Designing a minibinder against a Streptomyces GerMN domain

How does a small protein grip a surface that mixes oily and water-loving chemistry? This site on a GerMN domain-containing protein from Streptomyces sets a tryptophan and a leucine among arginines, histidines and amides. Covering nonpolar surface pays, but polar groups stripped of water need new partners.

Target sequence: MTRPRTALTCCVLALAAVGCGIRPTGVTAGGTAPSGISKSMRIYFVSDTGLRGVSRPGTKVDHFQLAYRLLLNGPTEEERADGLANLVRPDKWLNVTAHHGNVTVRTPGYTAESPGDQSTGQLVCTFARAEVLLHGTRPDKVQVTFVTGKERAGPYQCQQFLSN

Starting binder, 86 residues: DLEDFMEEIREDFKELKKVDKKDKKEIKKNMKKAKKLYKKYKKKAKKFIEENGKGELDDEDKEELLDYLEGSYNIVMMYFKEPLNQ

This is the structural model for those sequences.
Amino acid sequence: MTRPRTALTCCVLALAAVGCGIRPTGVTAGGTAPSGISKSMRIYFVSDTGLRGVSRPGTKVDHFQLAYRLLLNGPTEEERADGLANLVRPDKWLNVTAHHGNVTVRTPGYTAESPGDQSTGQLVCTFARAEVLLHGTRPDKVQVTFVTGKERAGPYQCQQFLSN
Amino acid sequence: DLEDFMEEIREDFKELKKVDKKDKKEIKKNMKKAKKLYKKYKKKAKKFIEENGKGELDDEDKEELLDYLEGSYNIVMMYFKEPLNQ
Repeated sequence: MTRPRTALTCCVLALAAVGCGIRPTGVTAGGTAPSGISKSMRIYFVSDTGLRGVSRPGTKVDHFQLAYRLLLNGPTEEERADGLANLVRPDKWLNVTAHHGNVTVRTPGYTAESPGDQSTGQLVCTFARAEVLLHGTRPDKVQVTFVTGKERAGPYQCQQFLSN
Repeated sequence: DLEDFMEEIREDFKELKKVDKKDKKEIKKNMKKAKKLYKKYKKKAKKFIEENGKGELDDEDKEELLDYLEGSYNIVMMYFKEPLNQ
């Protein structure tokens, strides 16, 4: 008279739930898996605590001008609500070149501010990330130099602009 | 001399941006002109490197010139594509 052994079906499901996972092998899920799985572009904006990089995973950056455009577009509404801001002023003729991880930013209309300026850090870190994605340069090997007429500023590395 | 050539490149591409942004026909026409100008300057840059490269320009200077040309082209093409991608 017992119903069609619904208890057996529940036991099978319960056993599957308990024995599922093949045994918790104790293998750490966060082992040495490459943290660089994401190859997305990062754009650097200013916050109360310094520069902060945000991802733009839906956009394939295939040249420096696109990275610059993404920076000039500024933070999203949500990112602005979270305190992010863009201090970079547009330069219509900003031109970026790179060889062997040496990035040169030519800014004929830009008046460079002193080293340590937050807008300089935004450019350095954003273009350094673009260089990594475009050419596979190691992040710690990227150097960014600004050229405006006779003046040169740098080379800089992104880490110089990041808080510890 | 290298800087003079780079300035020539920039000025010629700058002229192509002088269009009414609302005139889609003129934008498309100037996009075609930019592509032709890019090809023209690739040839001129190779000549410039051959004529001035032995002992005066190193490999980084040669790559810098060609990258600068590509950057100038990308500035113009992105400027034009913005109105077309409304």

Every structure and binding effect here comes from a computer model, and none is measured. A script picks the mutations, and each variant is built on and compared with the best design so far, the incumbent.

1. Problem: Binder Ser72, in helix 3, hydrogen-bonds to Asn95 on a target strand. Does Ser72→Val sacrifice predicted binding strength? Solution: Yes, a great deal is sacrificed. The model cannot place this variant reliably. Valine lacks the hydroxyl, and its branched side chain may crowd a spot suited to something small and polar.

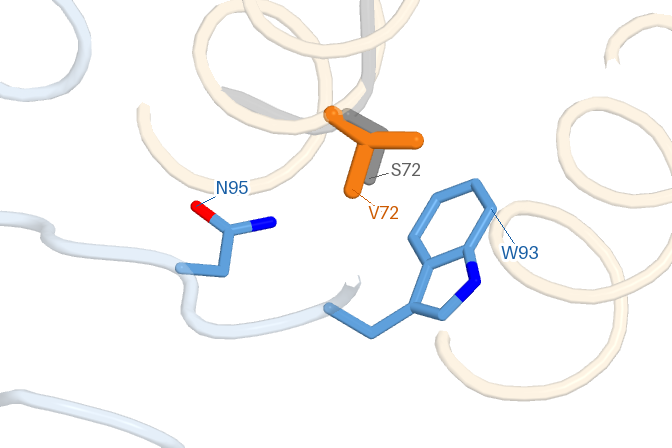
Ser72→Val, overlaid on the earlier pose near target Trp93 and Asn95, with the old side chain gray, the new one orange and target residues blue. These views use one predicted model apiece and draw its polar contacts as dashes; the description keeps to bonds found in a majority of the models.

2. Problem: Binder Lys17, in helix 1, rests against the target's loop residue Trp93. Pick the right word for the Lys17→Arg variant's predicted binding: stronger or weaker? Solution: Much weaker. No convincing complex forms. The charge is unchanged, so arginine's broad head may be the difficulty, though no contacts confirm this.

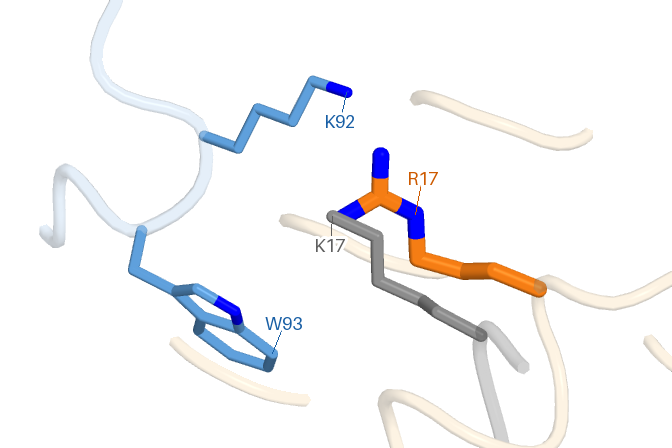
Lys17→Arg beside target Lys92 and Trp93.

3. Problem: Binder Ile75, in helix 3, packs against target Gln65, Trp93 and Asn95. Does Ile75→Glu strengthen or weaken the modelled complex? Solution: It weakens it severely. The binder's placement becomes uncertain, probably because a hydrophobic contact is exchanged for a charge that is costly to bury.

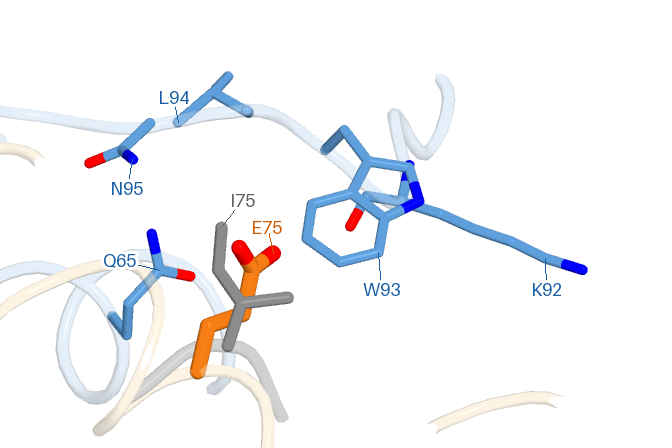
Ile75→Glu, overlaid on the earlier pose near target Gln65, Trp93 and Asn95.

4. Problem: Binder Glu63, in helix 3, touches and hydrogen-bonds to target His99. Is the Glu63→Leu variant predicted to be a weaker or stronger partner? Solution: Far weaker, it appears. The model settles on no dependable arrangement. An oily side chain may be out of place in this polar neighborhood.

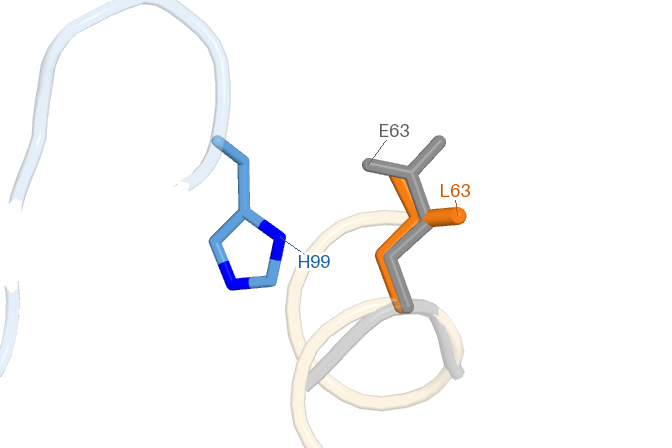
Glu63→Leu, overlaid on the earlier pose near target His99.

5. Problem: Binder Asn74, in helix 3, lies against target His63 and Gln65. Does Asn74→His cost predicted binding strength? Solution: Yes, heavily. The variant has no trustworthy docking position. One possibility is that the rigid ring needs more room than these neighbors allow.

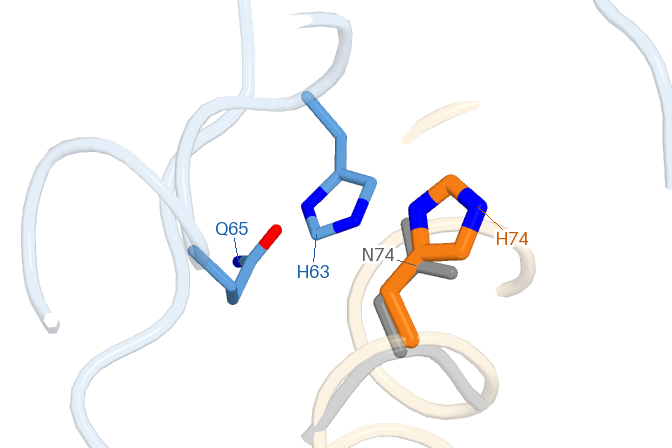
Asn74→His beside target His63 and Gln65.

6. Problem: Binder Lys14, in helix 1, leans on target Trp93. Which word fits the Lys14→Met variant's computed binding: stronger or weaker? Solution: Stronger, and it becomes the incumbent. Met14 packs against target Lys92 as well as Trp93. Binder Tyr68 gains a hydrogen bond to Trp93 and Ser72 settles against it, while binder Lys17 leaves the ring to hydrogen-bond with the Lys92 backbone. Methionine likely suits this patch by offering lysine's flexibility without its charge.

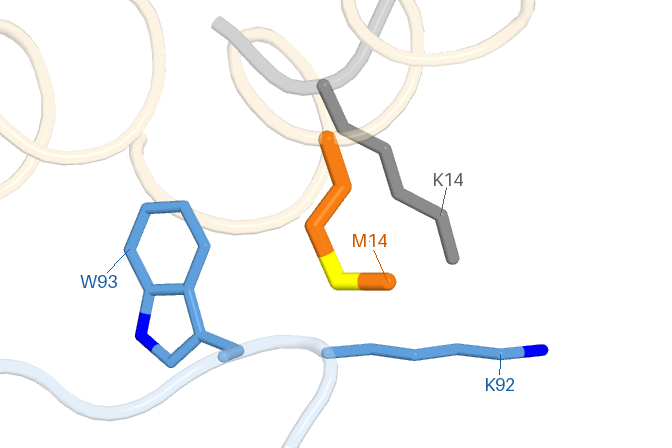
Lys14→Met beside target Lys92 and Trp93.

7. Problem: Binder Met78, in helix 3, contacts target His63, Leu66 and Arg69. Does Met78→Phe strengthen or weaken the predicted complex? Solution: It weakens it. Phe78 trades Leu66 for target Gln65, binder Tyr68 loses its hydrogen bond to Trp93, and binder Asn74 parts from His63. A stiff ring may follow this surface less well than a flexible chain.

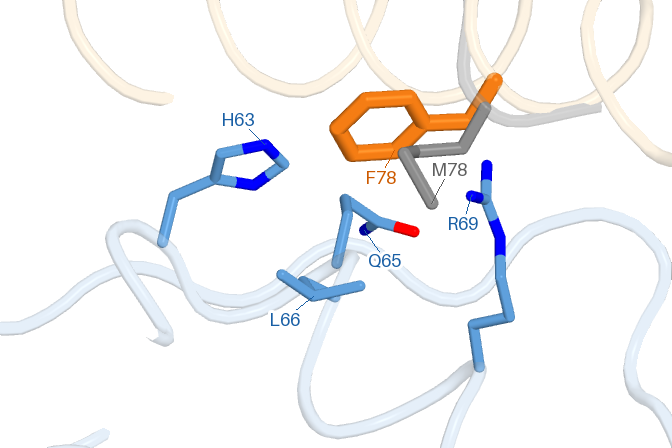
Met78→Phe among target His63, Gln65, Leu66 and Arg69.

8. Problem: In the incumbent, binder Lys17 hydrogen-bonds to the backbone of target Lys92. Is the Lys17→Met variant a weaker or stronger partner in the model? Solution: Stronger, it appears, so Met17 joins Met14 in the new incumbent. It gives up the hydrogen bond and packs against Trp93. Given the arginine result, this spot seems to prefer a slim, neutral chain, which also avoids a like charge near Lys92.

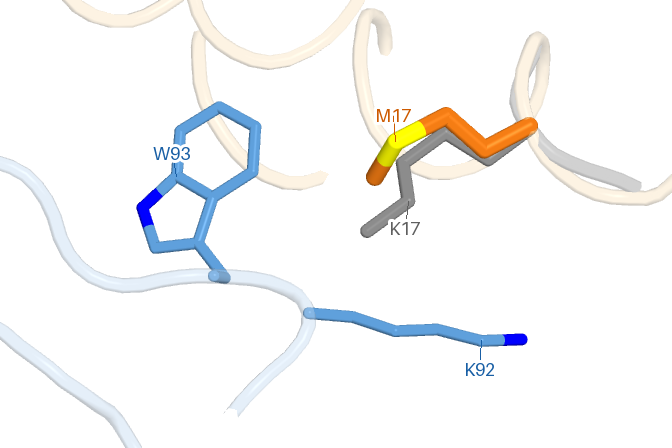
Lys17→Met near target Lys92 and Trp93, with the old binder overlaid on the new pose.

9. Problem: Binder Glu3, in helix 1, forms a salt bridge with target Arg106, and the binder's loop residue Asn85 grazes target Asn73. Does Glu3→Lys + Asn85→Tyr sacrifice predicted strength? Solution: Yes, much of it. No credible bound structure emerges. Lys3 might repel Arg106, or the bulky Tyr85 might interfere; the pair cannot tell us which.

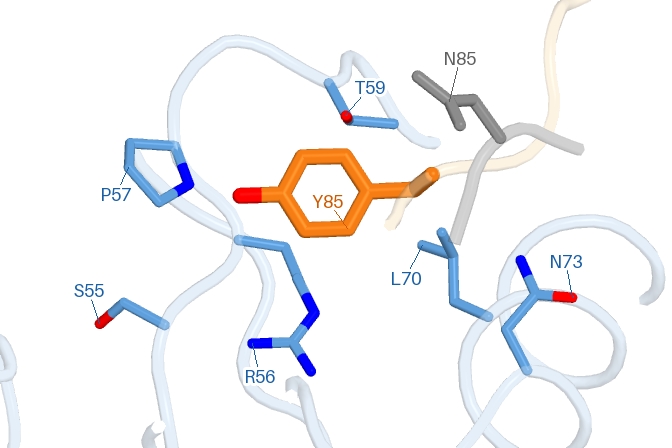
Asn85→Tyr near target Arg56, Pro57, Leu70 and Asn73.

10. Problem: The binder's loop residue Glu82 now only brushes target Arg69. Choose the word for the Glu82→Asp variant's predicted binding: stronger or weaker? Solution: Neither; it is about equal, and the incumbent stays. Asp82 engages Arg69 through packing, a salt bridge and a backbone hydrogen bond. These bring no clear gain, perhaps because water competes at the interface's edge.

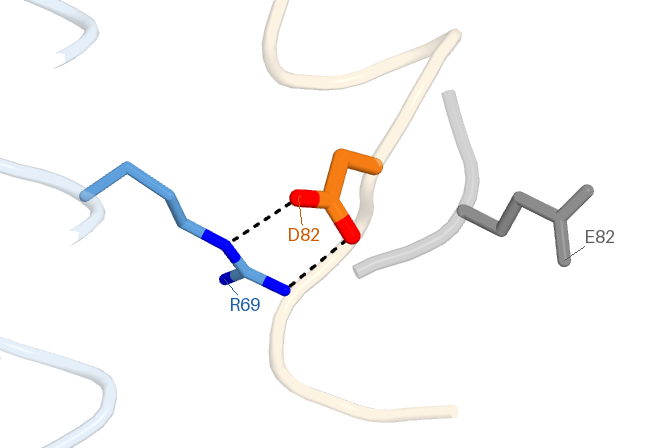
Glu82→Asp beside target Arg69.

11. Problem: The incumbent's Met14 sits against target Trp93. Does Met14→Arg strengthen or weaken the computed complex? Solution: It weakens it sharply. Arg14 still touches Trp93, and binder Arg10 picks up target Pro108, but binder Tyr68 loses its hydrogen bond to Trp93. With both lysine and arginine trailing methionine, positive charge seems unwelcome here.

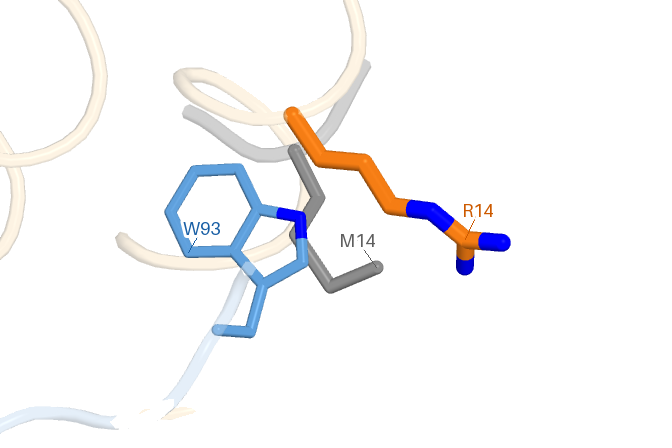
Met14→Arg beside target Trp93.

12. Problem: Binder Glu63 still hydrogen-bonds to target His99. Is the Glu63→Asp variant expected to be a weaker or stronger partner? Solution: Apparently neither, so the incumbent stands. The shorter Asp63 makes no lasting target contact, so that hydrogen bond looks dispensable. Leucine's poor showing may instead reflect lost charge or polarity.

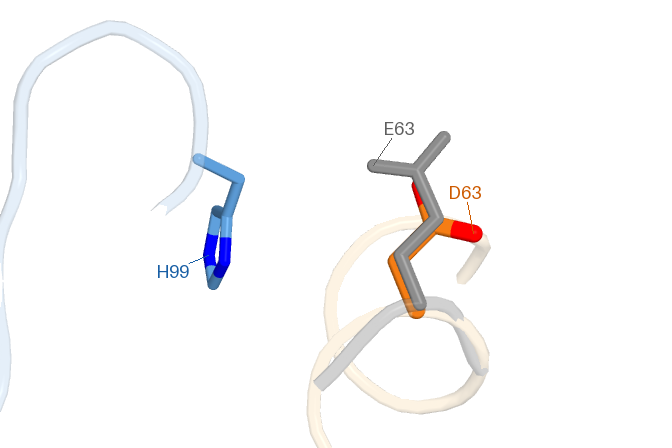
Glu63→Asp near target His99.

13. Problem: Binder Glu64, in helix 3, hydrogen-bonds to target Thr97 and His99 and forms a salt bridge with Arg106, while binder Glu82 skims Arg69. Does Glu64→Lys + Glu82→Gln give up predicted strength? Solution: Yes, a lot. The model finds no reliable fit. Reversing a well-connected charge beside Arg106 is the likelier cause, but neither mutation is tested alone.

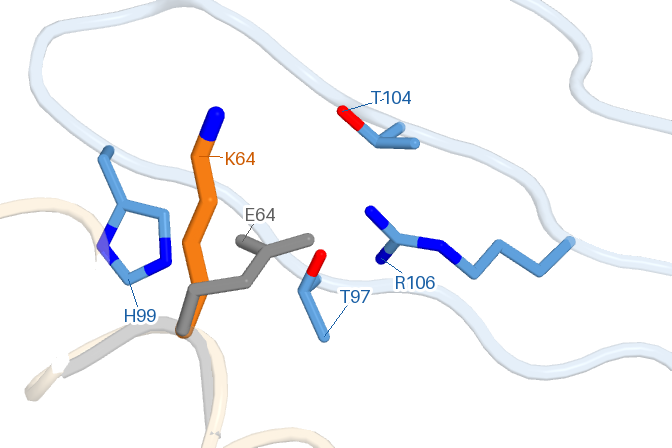
Glu64→Lys, overlaid on the earlier pose near target Thr97, His99, Thr104 and Arg106.

14. Problem: The incumbent's Glu3 pairs with target Arg106. Which describes the Glu3→Asp variant's modelled binding: stronger or weaker? Solution: Neither; it is roughly level, and the incumbent remains. Asp3 has no persistent target contact, which suggests the salt bridge is optional, at least while the negative charge stays.

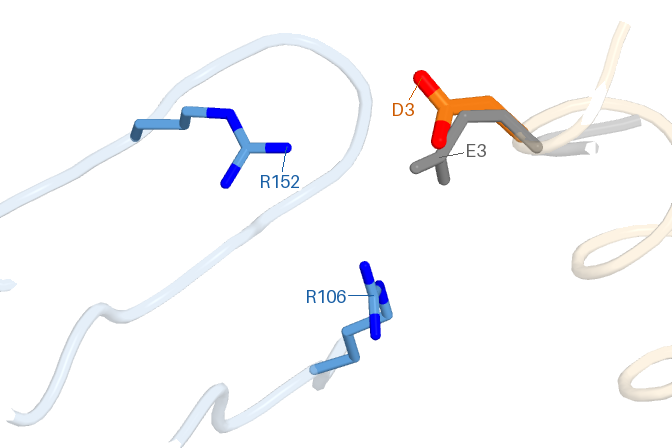
Glu3→Asp near target Arg106 and Arg152.

15. Problem: In helix 3, binder Gly71 scarcely reaches target Gln65 and Asn95, while Asn74 lies against target His63 and Gln65. Does Gly71→Glu + Asn74→Val strengthen or weaken the predicted complex? Solution: It strengthens it, and both mutations are kept. Glu71 hydrogen-bonds to Gln65 and packs against it, Asn95 and target Val96. Val74 retains the asparagine's neighbors, and binder Met17 shifts from Trp93 to Lys92. Glutamate may fill a gap and steady the helix, and compact valine may fit where histidine does not, but the credit cannot be divided.

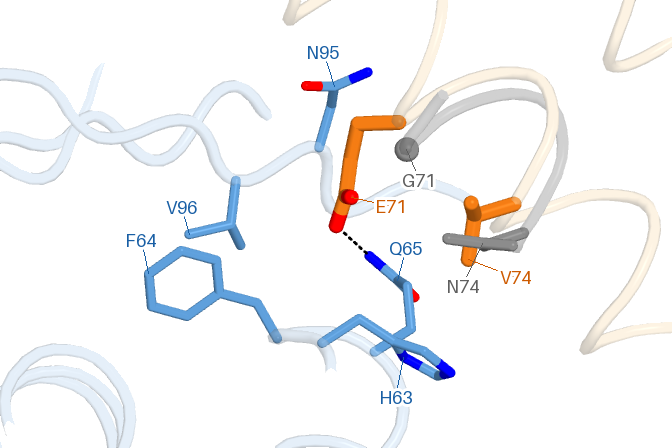
Gly71→Glu + Asn74→Val among target His63, Gln65, Asn95 and Val96.

The best design overall carries Lys14→Met + Lys17→Met + Gly71→Glu + Asn74→Val. It is predicted to bind far better than the starting binder, and the model is confident in its interface.

Final sequence: DLEDFMEEIREDFMELMKVDKKDKKEIKKNMKKAKKLYKKYKKKAKKFIEENGKGELDDEDKEELLDYLEESYVIVMMYFKEPLNQ

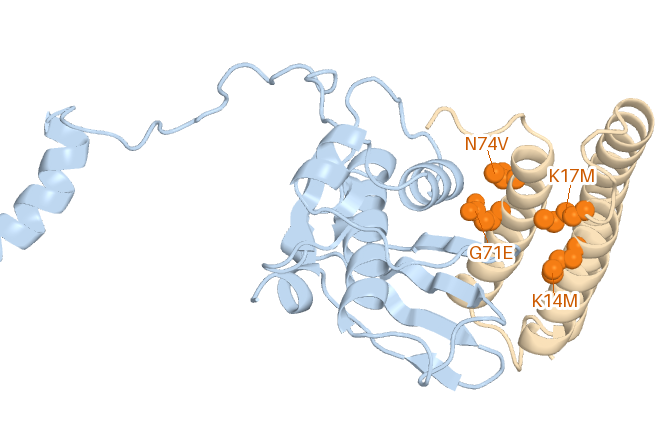
The final complex, with the target pale blue, the binder pale orange and side chains that differ from the start as orange spheres.

So what does this target want? Around its Lys92 and Trp93, the predictions favor flexible, uncharged side chains: methionine at binder positions 14 and 17, alongside Phe13 and the hydrophobic Ile75. They disfavor arginine at 14 or 17 and glutamate at 75.

Along the target's strands, they favor polar partners from helix 3. Binder Ser72 hydrogen-bonds to Asn95 and Tyr68 to Trp93, while Glu64 links Thr97, His99 and Arg106. Against the target's helix, they favor Glu71 and Val74 as a pair, with a pliable Met78. Valine at 72, histidine at 74 and phenylalanine at 78 all fare worse.

At binder positions 3, 63 and 82, either acidic residue serves about equally in the model. The predictions argue against leucine at 63 and, more tentatively because those mutations come in pairs, against lysine at 3 or 64, where it would face the target's Arg106.